A Nanobody Against a Minor Tail Protein

A glutamate ended the target chain, carrying negative charge at the tip of a largely nonpolar stretch. The target was a minor tail protein, possibly just one domain of it, and the binder was a nanobody. Every structure and every statement about binding here came from computational prediction, not measurement.

Target: MTTVKQHKRSYANYLGSLGGTPEEPKNTVAPSITGTAQVGGTLTSNGGTWTGRPTPNLSRVWSAGGVVIVGATGLTYDPIVGDIGKTITVSVTGYSHEGRVTVTSIATTAVIGAE

Starting nanobody: QVQLVETGGGLVQPGGSLKLSCAASGSISSFYQMGWYRQAPGKQRELVATMLRSGKIYSEDSVKGRFTISRDNAKNTVYLQMNSLKPEDTAVYYCNAVSKTSSGEQYWGQGTQVTVSS

Modelled complex:
């Protein structure tokens, strides 16, 4: 099913069986990152808090130094040597058929090497 | 609060050598790592070589065997000996230092130009 990027109000009646007025995804608490910004360490995304009807699904993309890390879409990211000196962010997208919103976390500290 | 000052850049012919120095000021005895990055025109800044407090070295594959990072802990100075220079080594070279992991502070010098041209 392909829809326009922004859902129209007419979809409200389609989802009436889900209990309540359809609403676009909205982020109410920003995503964040925990863990050690170190080569071989593990960074874990917290997706933040979201509202919307239906409840949004979450996806994510990791970036180093503001540049997307191709293929890094998991709940975790393990920094590599090429990340040394760069900060890491995660961009979390809340999405449903009612829309999509992307919010980027505060950056980690600079990635350091591992002993 | 911490300043990094690079010296030693310049123009050299292919196959030549340069030695870069980065002197730190202020309270830097506890840096977790210090090293060198470079940025060529139209490219992103990339790691060249960095040294951890322990002496462990990370370096870019293209410079291994040609560039040697070293330090003088008493002077809070890090060096980059660059040998067998190639035109593709042309870039602005930046000194970088990273303090403790918990603070995440990193410090950059103003950069020194290295140009390898016949």
């Amino acid at each position: 099913m392909t829809t326009v990027k922004q859902h129209k109000r007419s979809y409200a009646n389609y989802l009436g069986s889900l209990g309540g007025t359809p609403e676009e995804p909205k982020n109410t608490v920003a995503p964040s990152i925990t863990g050690t910004a170190q080569v071989g360490g593990t960074l874990t995304s917290n997706g933040g808090t979201w509202t919307g009807r239906p409840t949004p699904n979450l996806s994510r993309v990791w970036s180093a130094g503001g540049v997307v890390i191709v293929g890094a879409t998991g709940l975790t990211y393990d920094p590599i040597v090429g990340d040394i000196g760069k900060t890491i962010t995660v961009s979390v997208t809340g999405y449903s058929h009612e829309g999509r919103v992307t919010v980027t976390s505060i950056a980690t500290t600079a990635v350091i090497g591992a002993e | 609060q911490v300043q990094l000052v690079e010296t030693g850049g310049g123009l050299v012919q292919p196959g030549g050598s340069l030695k870069l120095s980065c002197a730190a000021s202020g309270s830097i005895s506890s840096f977790y790592q210090m090293g060198w990055y470079r940025q060529a025109p139209g490219k992103q800044r990339e790691l060249v070589a960095t040294m951890l407090r322990s002496g462990k070295i990370y370096s870019e594959d293209s410079v291994k065997g040609r560039f040697t990072i070293s330090r003088d802990n008493a002077k809070n100075t890090v060096y980059l000996q660059m040998n067998s220079l190639k035109p593709e080594d042309t870039a602005v070279y930046y000194c970088n230092a990273v303090s403790k992991t918990s603070s995440g502070e990193q410090y950059w010098g103003q950069g020194t130009q290295v140009t390898v041209s016949s």

Residues are numbered sequentially along each chain, with no antibody scheme. The site was mostly loop, spanning the target's tail from Thr109 to Glu115 and a neighboring patch around Val81, Ile84 and Gly85. The nanobody met the tail with Tyr32 and Gln33 of CDR1, Leu52, Ser54, Lys56 and Tyr58 of CDR2, and Val98 and Gln106 of CDR3. Its framework Tyr37 hydrogen-bonded to the backbone of the patch, and Gln44 rested against the target's Val67. This design was the first baseline, and each mutant was made from and compared with the baseline of the moment.

For the Y58R mutant, we expected binding to be far weaker than the baseline's. The binder's Tyr58 had lain against the target's Val81, Ile84, Gly113 and Ala114, hydrogen-bonding to the Ala114 backbone. With arginine, no reliable complex emerged. A flexible, charged chain was presumably a poor substitute for a ring on this nonpolar surface.

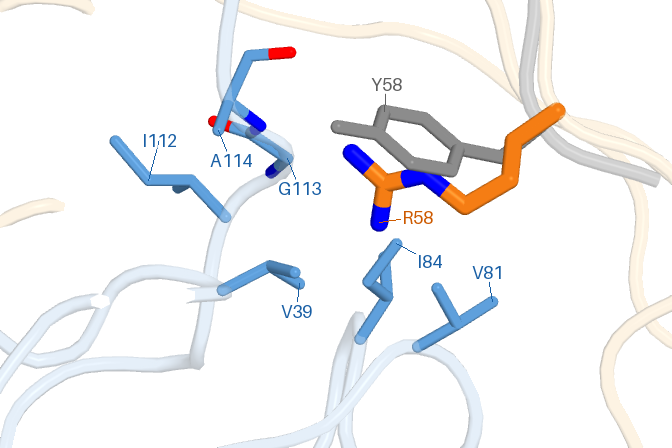
Y58R laid onto the earlier pose near the target's Val81, Ile84 and Ala114, with the old side chain gray, the new one orange and target residues blue. These views use one predicted model apiece and draw its polar contacts as dashes; a bond that most other predictions lack is treated as absent in the text.

Our read on Y58W + S103R was a probable large loss in affinity. The binder could not be placed with confidence. Tryptophan kept position 58 aromatic but may have been too bulky, although the change to Ser103, a CDR3 residue that had only grazed the target's Thr109, could also have contributed.

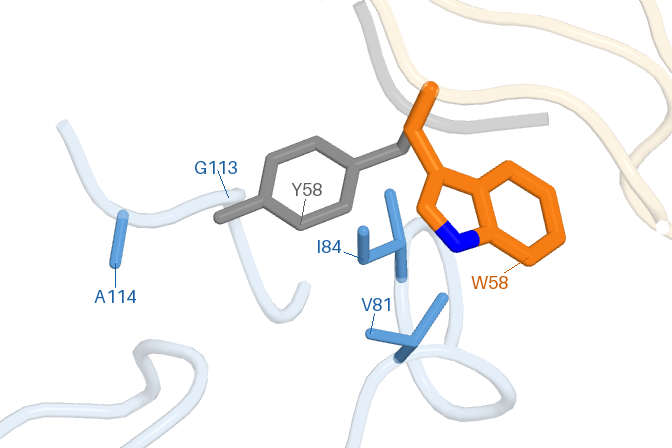
Y58W laid onto the earlier pose beside the target's Val81, Ile84, Gly113 and Ala114.

In silico, K56S lowered affinity sharply. The binder's Lys56 had run along the target's Glu115 and hydrogen-bonded to the backbone of Ala114 and Glu115. With serine, the binding mode became uncertain, perhaps because so short a side chain could not cover the end of the tail.

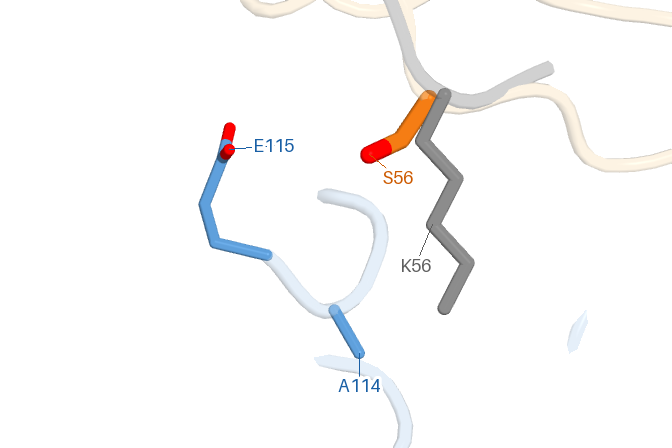
K56S beside the target's Ala114 and Glu115.

The computed verdict on T50N + Y58L was a severely impaired binder, with no trustworthy pose. Thr50 of CDR2 had only brushed the target's Ile84, and asparagine made that spot more polar. Leucine kept position 58 hydrophobic but lacked the flat ring. Either change could have been responsible.

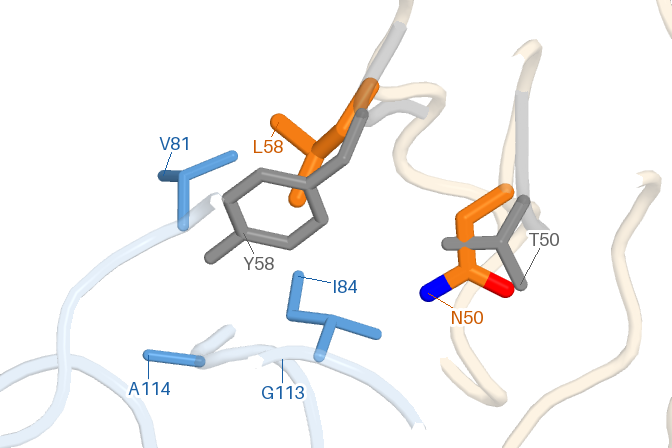
T50N + Y58L laid onto the earlier pose near the target's Val81, Ile84 and Ala114.

With Y32H + L52Y + S103N, we expected much weaker binding. The binder's Tyr32 had leaned on the target's Ile112 and hydrogen-bonded to Gln38 and the Gly113 backbone, while Leu52 had covered Gly113 through Glu115. A smaller ring at 32 and a larger side chain at 52 may have disturbed both sides of this grip, but no dependable structure was available to check.

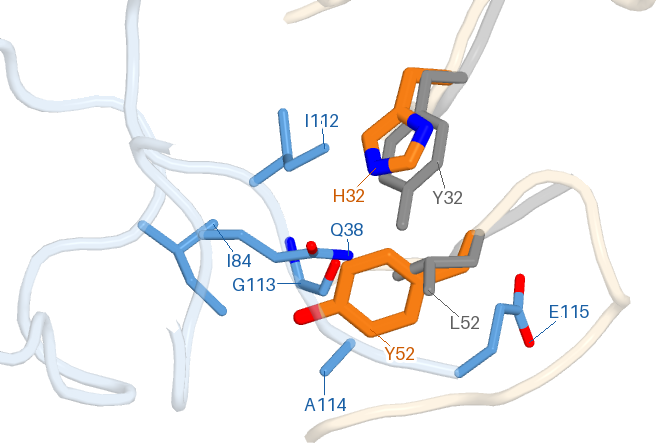
Y32H and L52Y laid onto the earlier pose near the target's Gln38 and Ile112 through Glu115.

S54T + Y58Q + S103D read as a probable steep drop in affinity, and its placement was unresolved. Threonine retained the hydroxyl with which the binder's Ser54 had bonded to the target's Glu115. Glutamine in place of the ring at 58 was a likelier culprit, though nothing isolated it.

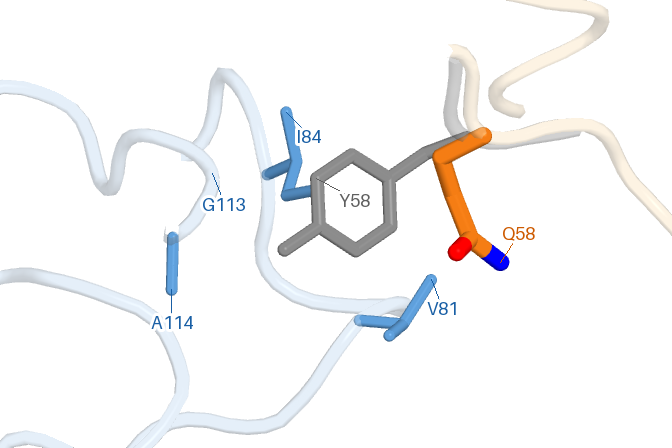
Y58Q laid onto the earlier pose beside the target's Val81, Ile84, Gly113 and Ala114.

In the model, S54V + Y58V reduced affinity greatly and left no credible complex. Valine at 54 could not hydrogen-bond to the target's Glu115, and valine at 58 was probably too short to span the surface from Val81 to Ala114.

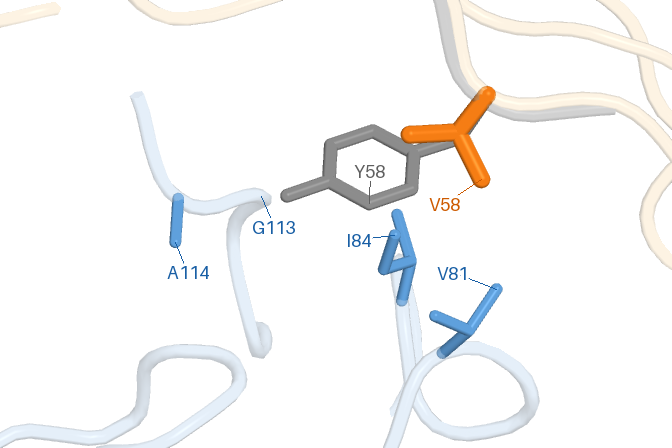
Y58V laid onto the earlier pose near the target's Val81, Ile84 and Ala114.

For K56I + S103Q + G104L, the predicted verdict was a roughly equivalent binder. Ile56 lost the lysine's backbone hydrogen bonds but stayed against the target's Glu115. Gln103 still just skimmed Thr109, while Leu104 reached Ile112, which the glycine had not. Set beside K56S, this suggested that side-chain bulk at 56 mattered more than charge, unless the new CDR3 contact had offset a loss. The baseline was kept.

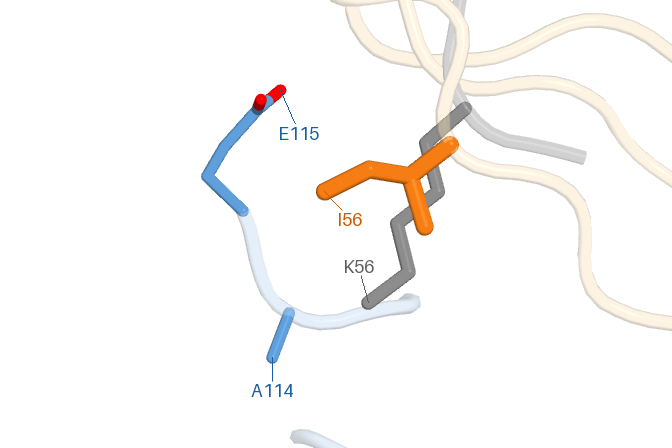
K56I beside the target's Ala114 and Glu115.

For the V98M mutant, we expected stronger binding than the baseline's. The binder's Val98 in CDR3 had touched only the target's Ile112, whereas methionine also reached Gly85 and Ala110. Elsewhere, the binder's Thr50 settled against Ile84 and its Lys100 against Ile112. A longer, flexible, nonpolar chain apparently filled the space between tail and patch better. This mutant became the baseline.

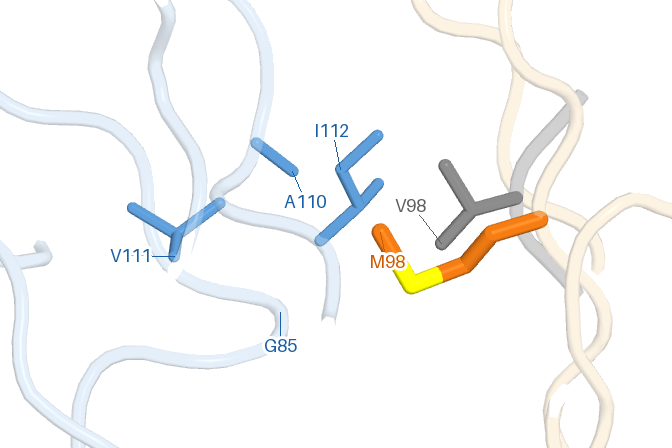
V98M among the target's Gly85, Ala110, Val111 and Ile112.

Our read on L52D + Y58S + S59A was probably a major loss in affinity, with no settled binding mode. Aspartate brought negative charge near the target's Glu115, and serine removed a ring that by now also touched Val39. The binder's Ser59 had made only glancing contact with Val81, so it was the least likely cause.

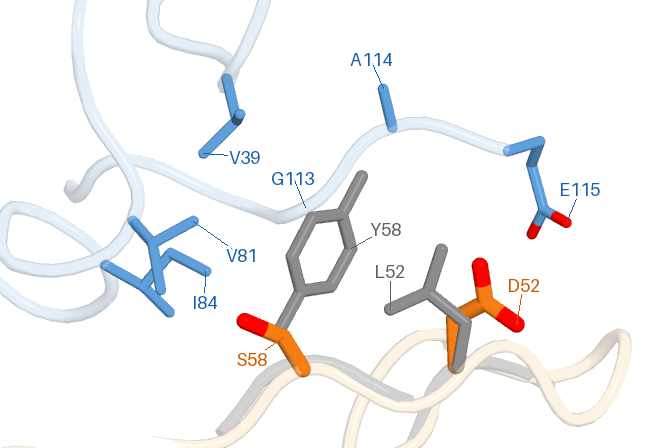
L52D and Y58S laid onto the earlier pose near the target's Val39, Val81, Ile84 and Glu115.

In silico, Y32I + M98V lowered affinity. Ile32 kept contact with the target's Ile112 but lost Gly113, Glu115 and the hydrogen bond to Gln38. Returning to Val98 gave up Gly85 and Ala110, along with the contacts gained by the binder's Thr50 and Lys100. Since valine had already fared worse than methionine, the isoleucine's share was unclear.

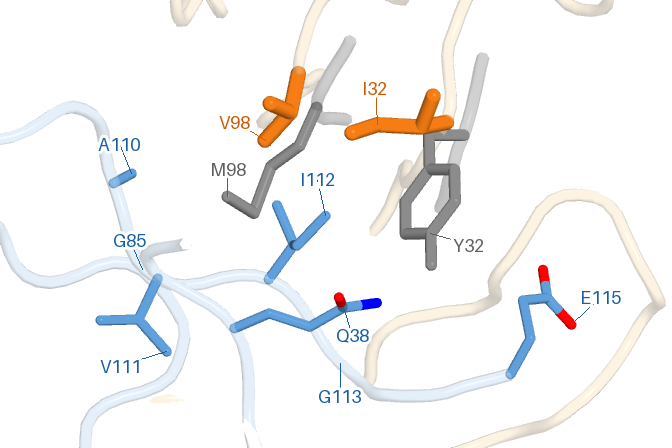
Y32I + M98V near the target's Gln38, Gly85, Ala110 and Ile112.

The modelled verdict on L52E was a badly impaired binder. Leucine had covered the target's Gly113, Ala114 and Glu115, and with glutamate no convincing pose remained. The likely reasons were the loss of nonpolar cover and repulsion from the acidic end of the target.

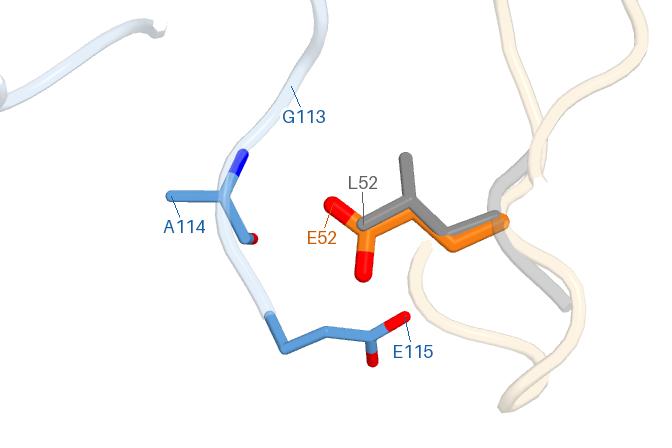
L52E laid onto the earlier pose beside the target's Gly113, Ala114 and Glu115.

With Y32F, we expected binding to be weaker than the baseline's. Phenylalanine still lay against the target's Ile112 and Gly113, but the hydrogen bonds to Gln38 and the Gly113 backbone disappeared, as did contact with Glu115. In this setting, the ring seemed to need its polar tip.

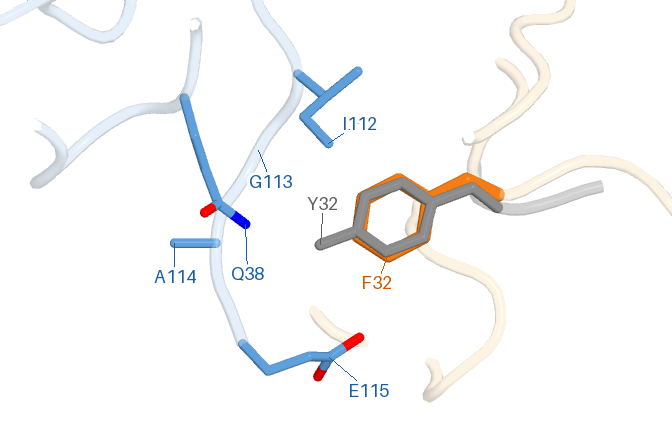
Y32F near the target's Gln38, Ile112, Gly113 and Glu115.

M98I read as a probable loss in affinity. Like valine, isoleucine touched only the target's Ile112, and the binder's Thr50 and Lys100 again lost their contacts. Both residues branch close to the backbone, so methionine's advantage plausibly lay in reach and flexibility more than in hydrophobicity.

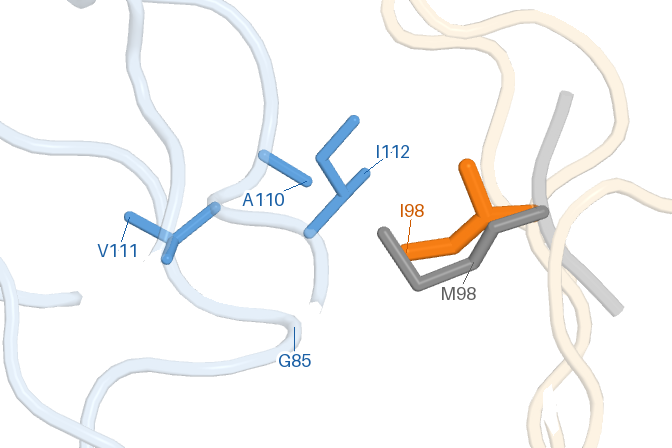
M98I among the target's Gly85, Ala110, Val111 and Ile112.

By computation, Y32R + Q33M + M98V cut affinity drastically, and the binder had no reliable position. Its Gln33 had touched the target's Ile112 and hydrogen-bonded to the Gly113 backbone, a bond that a methionine side chain could not supply. With Tyr32 and Met98 replaced too, much of the surface facing Ile112 had changed at once, and blame could not be apportioned.

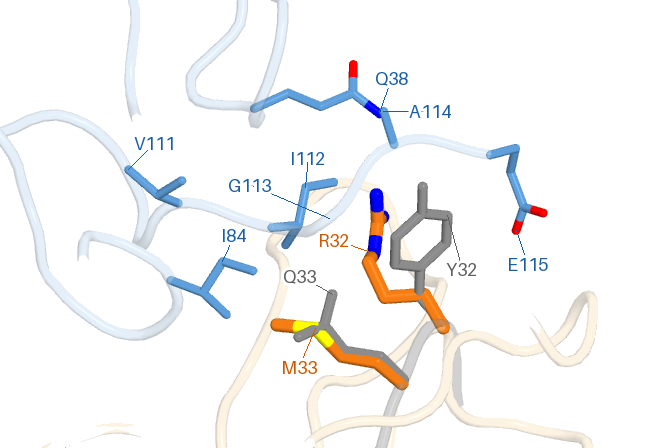
Y32R and Q33M laid onto the earlier pose near the target's Gln38, Ile112 and Gly113.

For Y58F + S59R + G104R, the predicted verdict was an improved binder. Phe58 gave up the hydrogen bond to the target's Ala114 but kept the nonpolar contacts, and Arg59 stayed at the fringe of Val81. Arg104 stretched along Thr109, Ala110 and Ile112, hydrogen-bonding to Thr109 and to the backbone of Ala37 and Ala110. These gains made it the likeliest contributor, though it was never tested alone. Meanwhile, the binder's Tyr32 lost its bond to Gln38 and some contact with Gly113, and Leu52 drew away from Ala114. All three mutations passed into the new baseline.

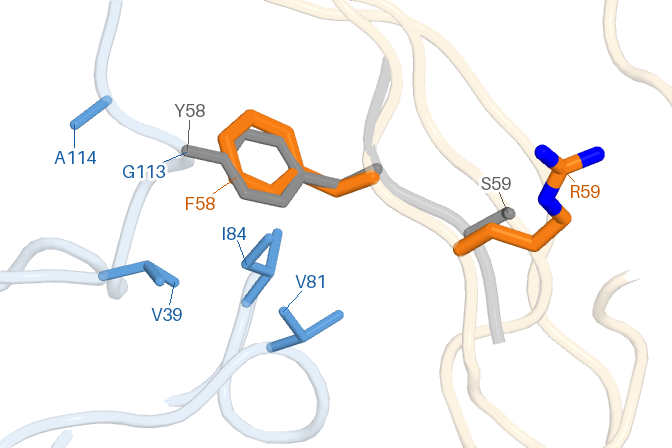
Y58F and S59R near the target's Val39, Val81, Ile84 and Ala114.

For the Y32R + K56W + R59K mutant, we expected far weaker binding, and no dependable complex formed. Tryptophan may have been too large and rigid to replace the lysine against the target's Glu115. The change at 59 was conservative and peripheral, while the effect of arginine at 32, beside the target's Ile112, could not be separated.

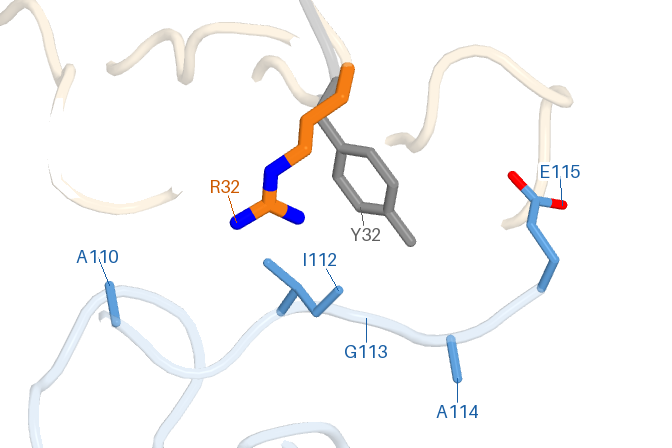
Y32R laid onto the earlier pose near the target's Ala110, Ile112 and Gly113.

Our read on F58Y + Q106H was a probable heavy loss in affinity, with the pose left in doubt. The binder's Gln106 had come to rest on the target's Gly85 and hydrogen-bond to its backbone, which a stiffer histidine might not have managed. Tyrosine had served at 58 before, so suspicion fell mainly on the histidine.

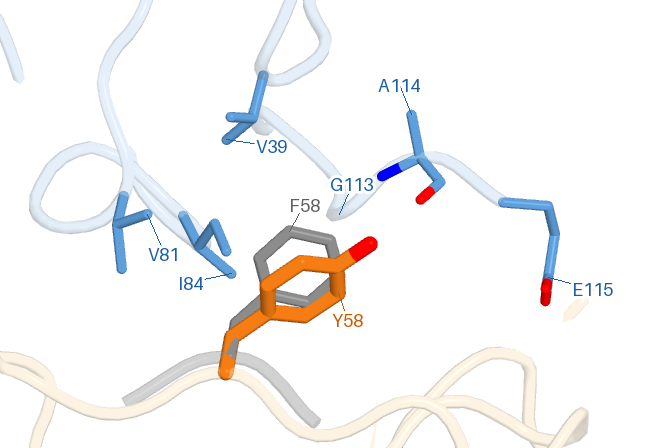
F58Y laid onto the earlier pose near the target's Val39, Val81, Ile84 and Ala114.

In silico, Y32R + F58Y raised affinity. Tyr58 regained its hydrogen bond to the target's Ala114 backbone and still lay against Val39, Val81, Ile84 and Gly113. Arg32 kept contact with Ile112 but made no bond to Gly113. The binder's Gln33 also lost its bond to Gly113, and Lys56 its bond to the Glu115 backbone, so the contacts did not readily explain the gain. Both mutations had appeared in poorly scoring mutants, a reminder that a combination says little about its parts. This mutant became the baseline.

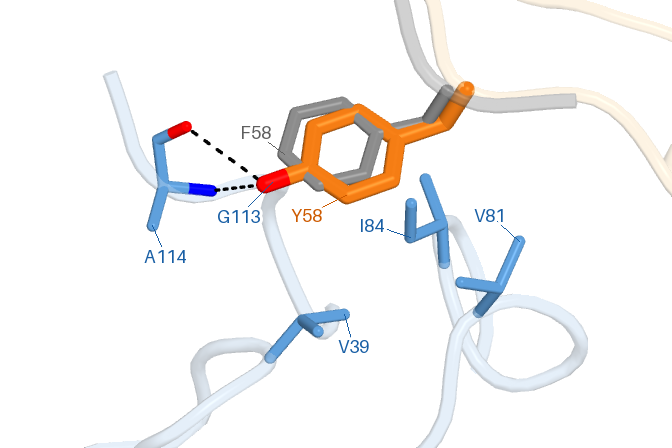
F58Y beside the target's Val39, Val81, Ile84, Gly113 and Ala114.

That design, carrying Y32R + S59R + V98M + G104R relative to the start, was the best overall. It had a confidently modelled interface and was predicted to bind far better than the starting nanobody.

Final nanobody: QVQLVETGGGLVQPGGSLKLSCAASGSISSFRQMGWYRQAPGKQRELVATMLRSGKIYREDSVKGRFTISRDNAKNTVYLQMNSLKPEDTAVYYCNAMSKTSSREQYWGQGTQVTVSS

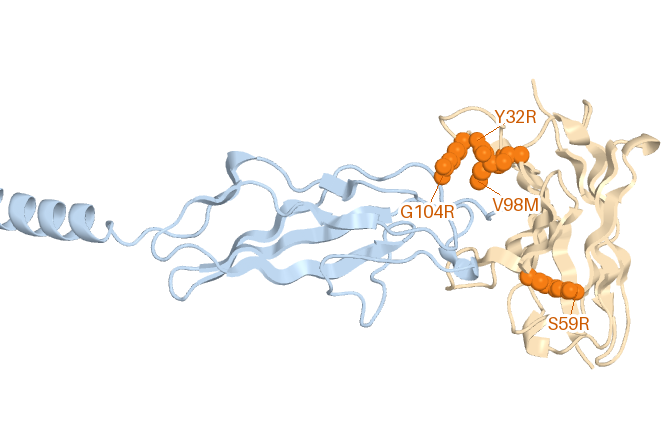
The whole final complex, with the target pale blue, the binder pale orange and side chains that differ from the start as orange spheres.

The predictions favored a binder that covered this target's nonpolar surface while hydrogen-bonding to its exposed backbone. Binder position 58 did best with tyrosine or phenylalanine over the target's Val39, Val81 and Ile84. Position 98 preferred methionine to valine or isoleucine beside Ile112, although its wider contacts did not persist in the final model. Arginine at 104 appeared well suited to the target's Thr109 and nearby backbone, and position 32 accepted tyrosine or, in the final setting, arginine against Ile112.

Around the target's Glu115, the models favored keeping the binder's Leu52, Ser54 and a substantial side chain at 56, lysine or possibly isoleucine. The binder's Gln106 and framework Tyr37 and Glu60 supplied backbone hydrogen bonds to the patch. The clearest things to avoid were arginine at 58, glutamate at 52, serine at 56 and, in the setting tested, phenylalanine at 32. Tryptophan or nonaromatic residues at 58, and histidine at 106, were also disfavored, on the weaker evidence of combined mutations.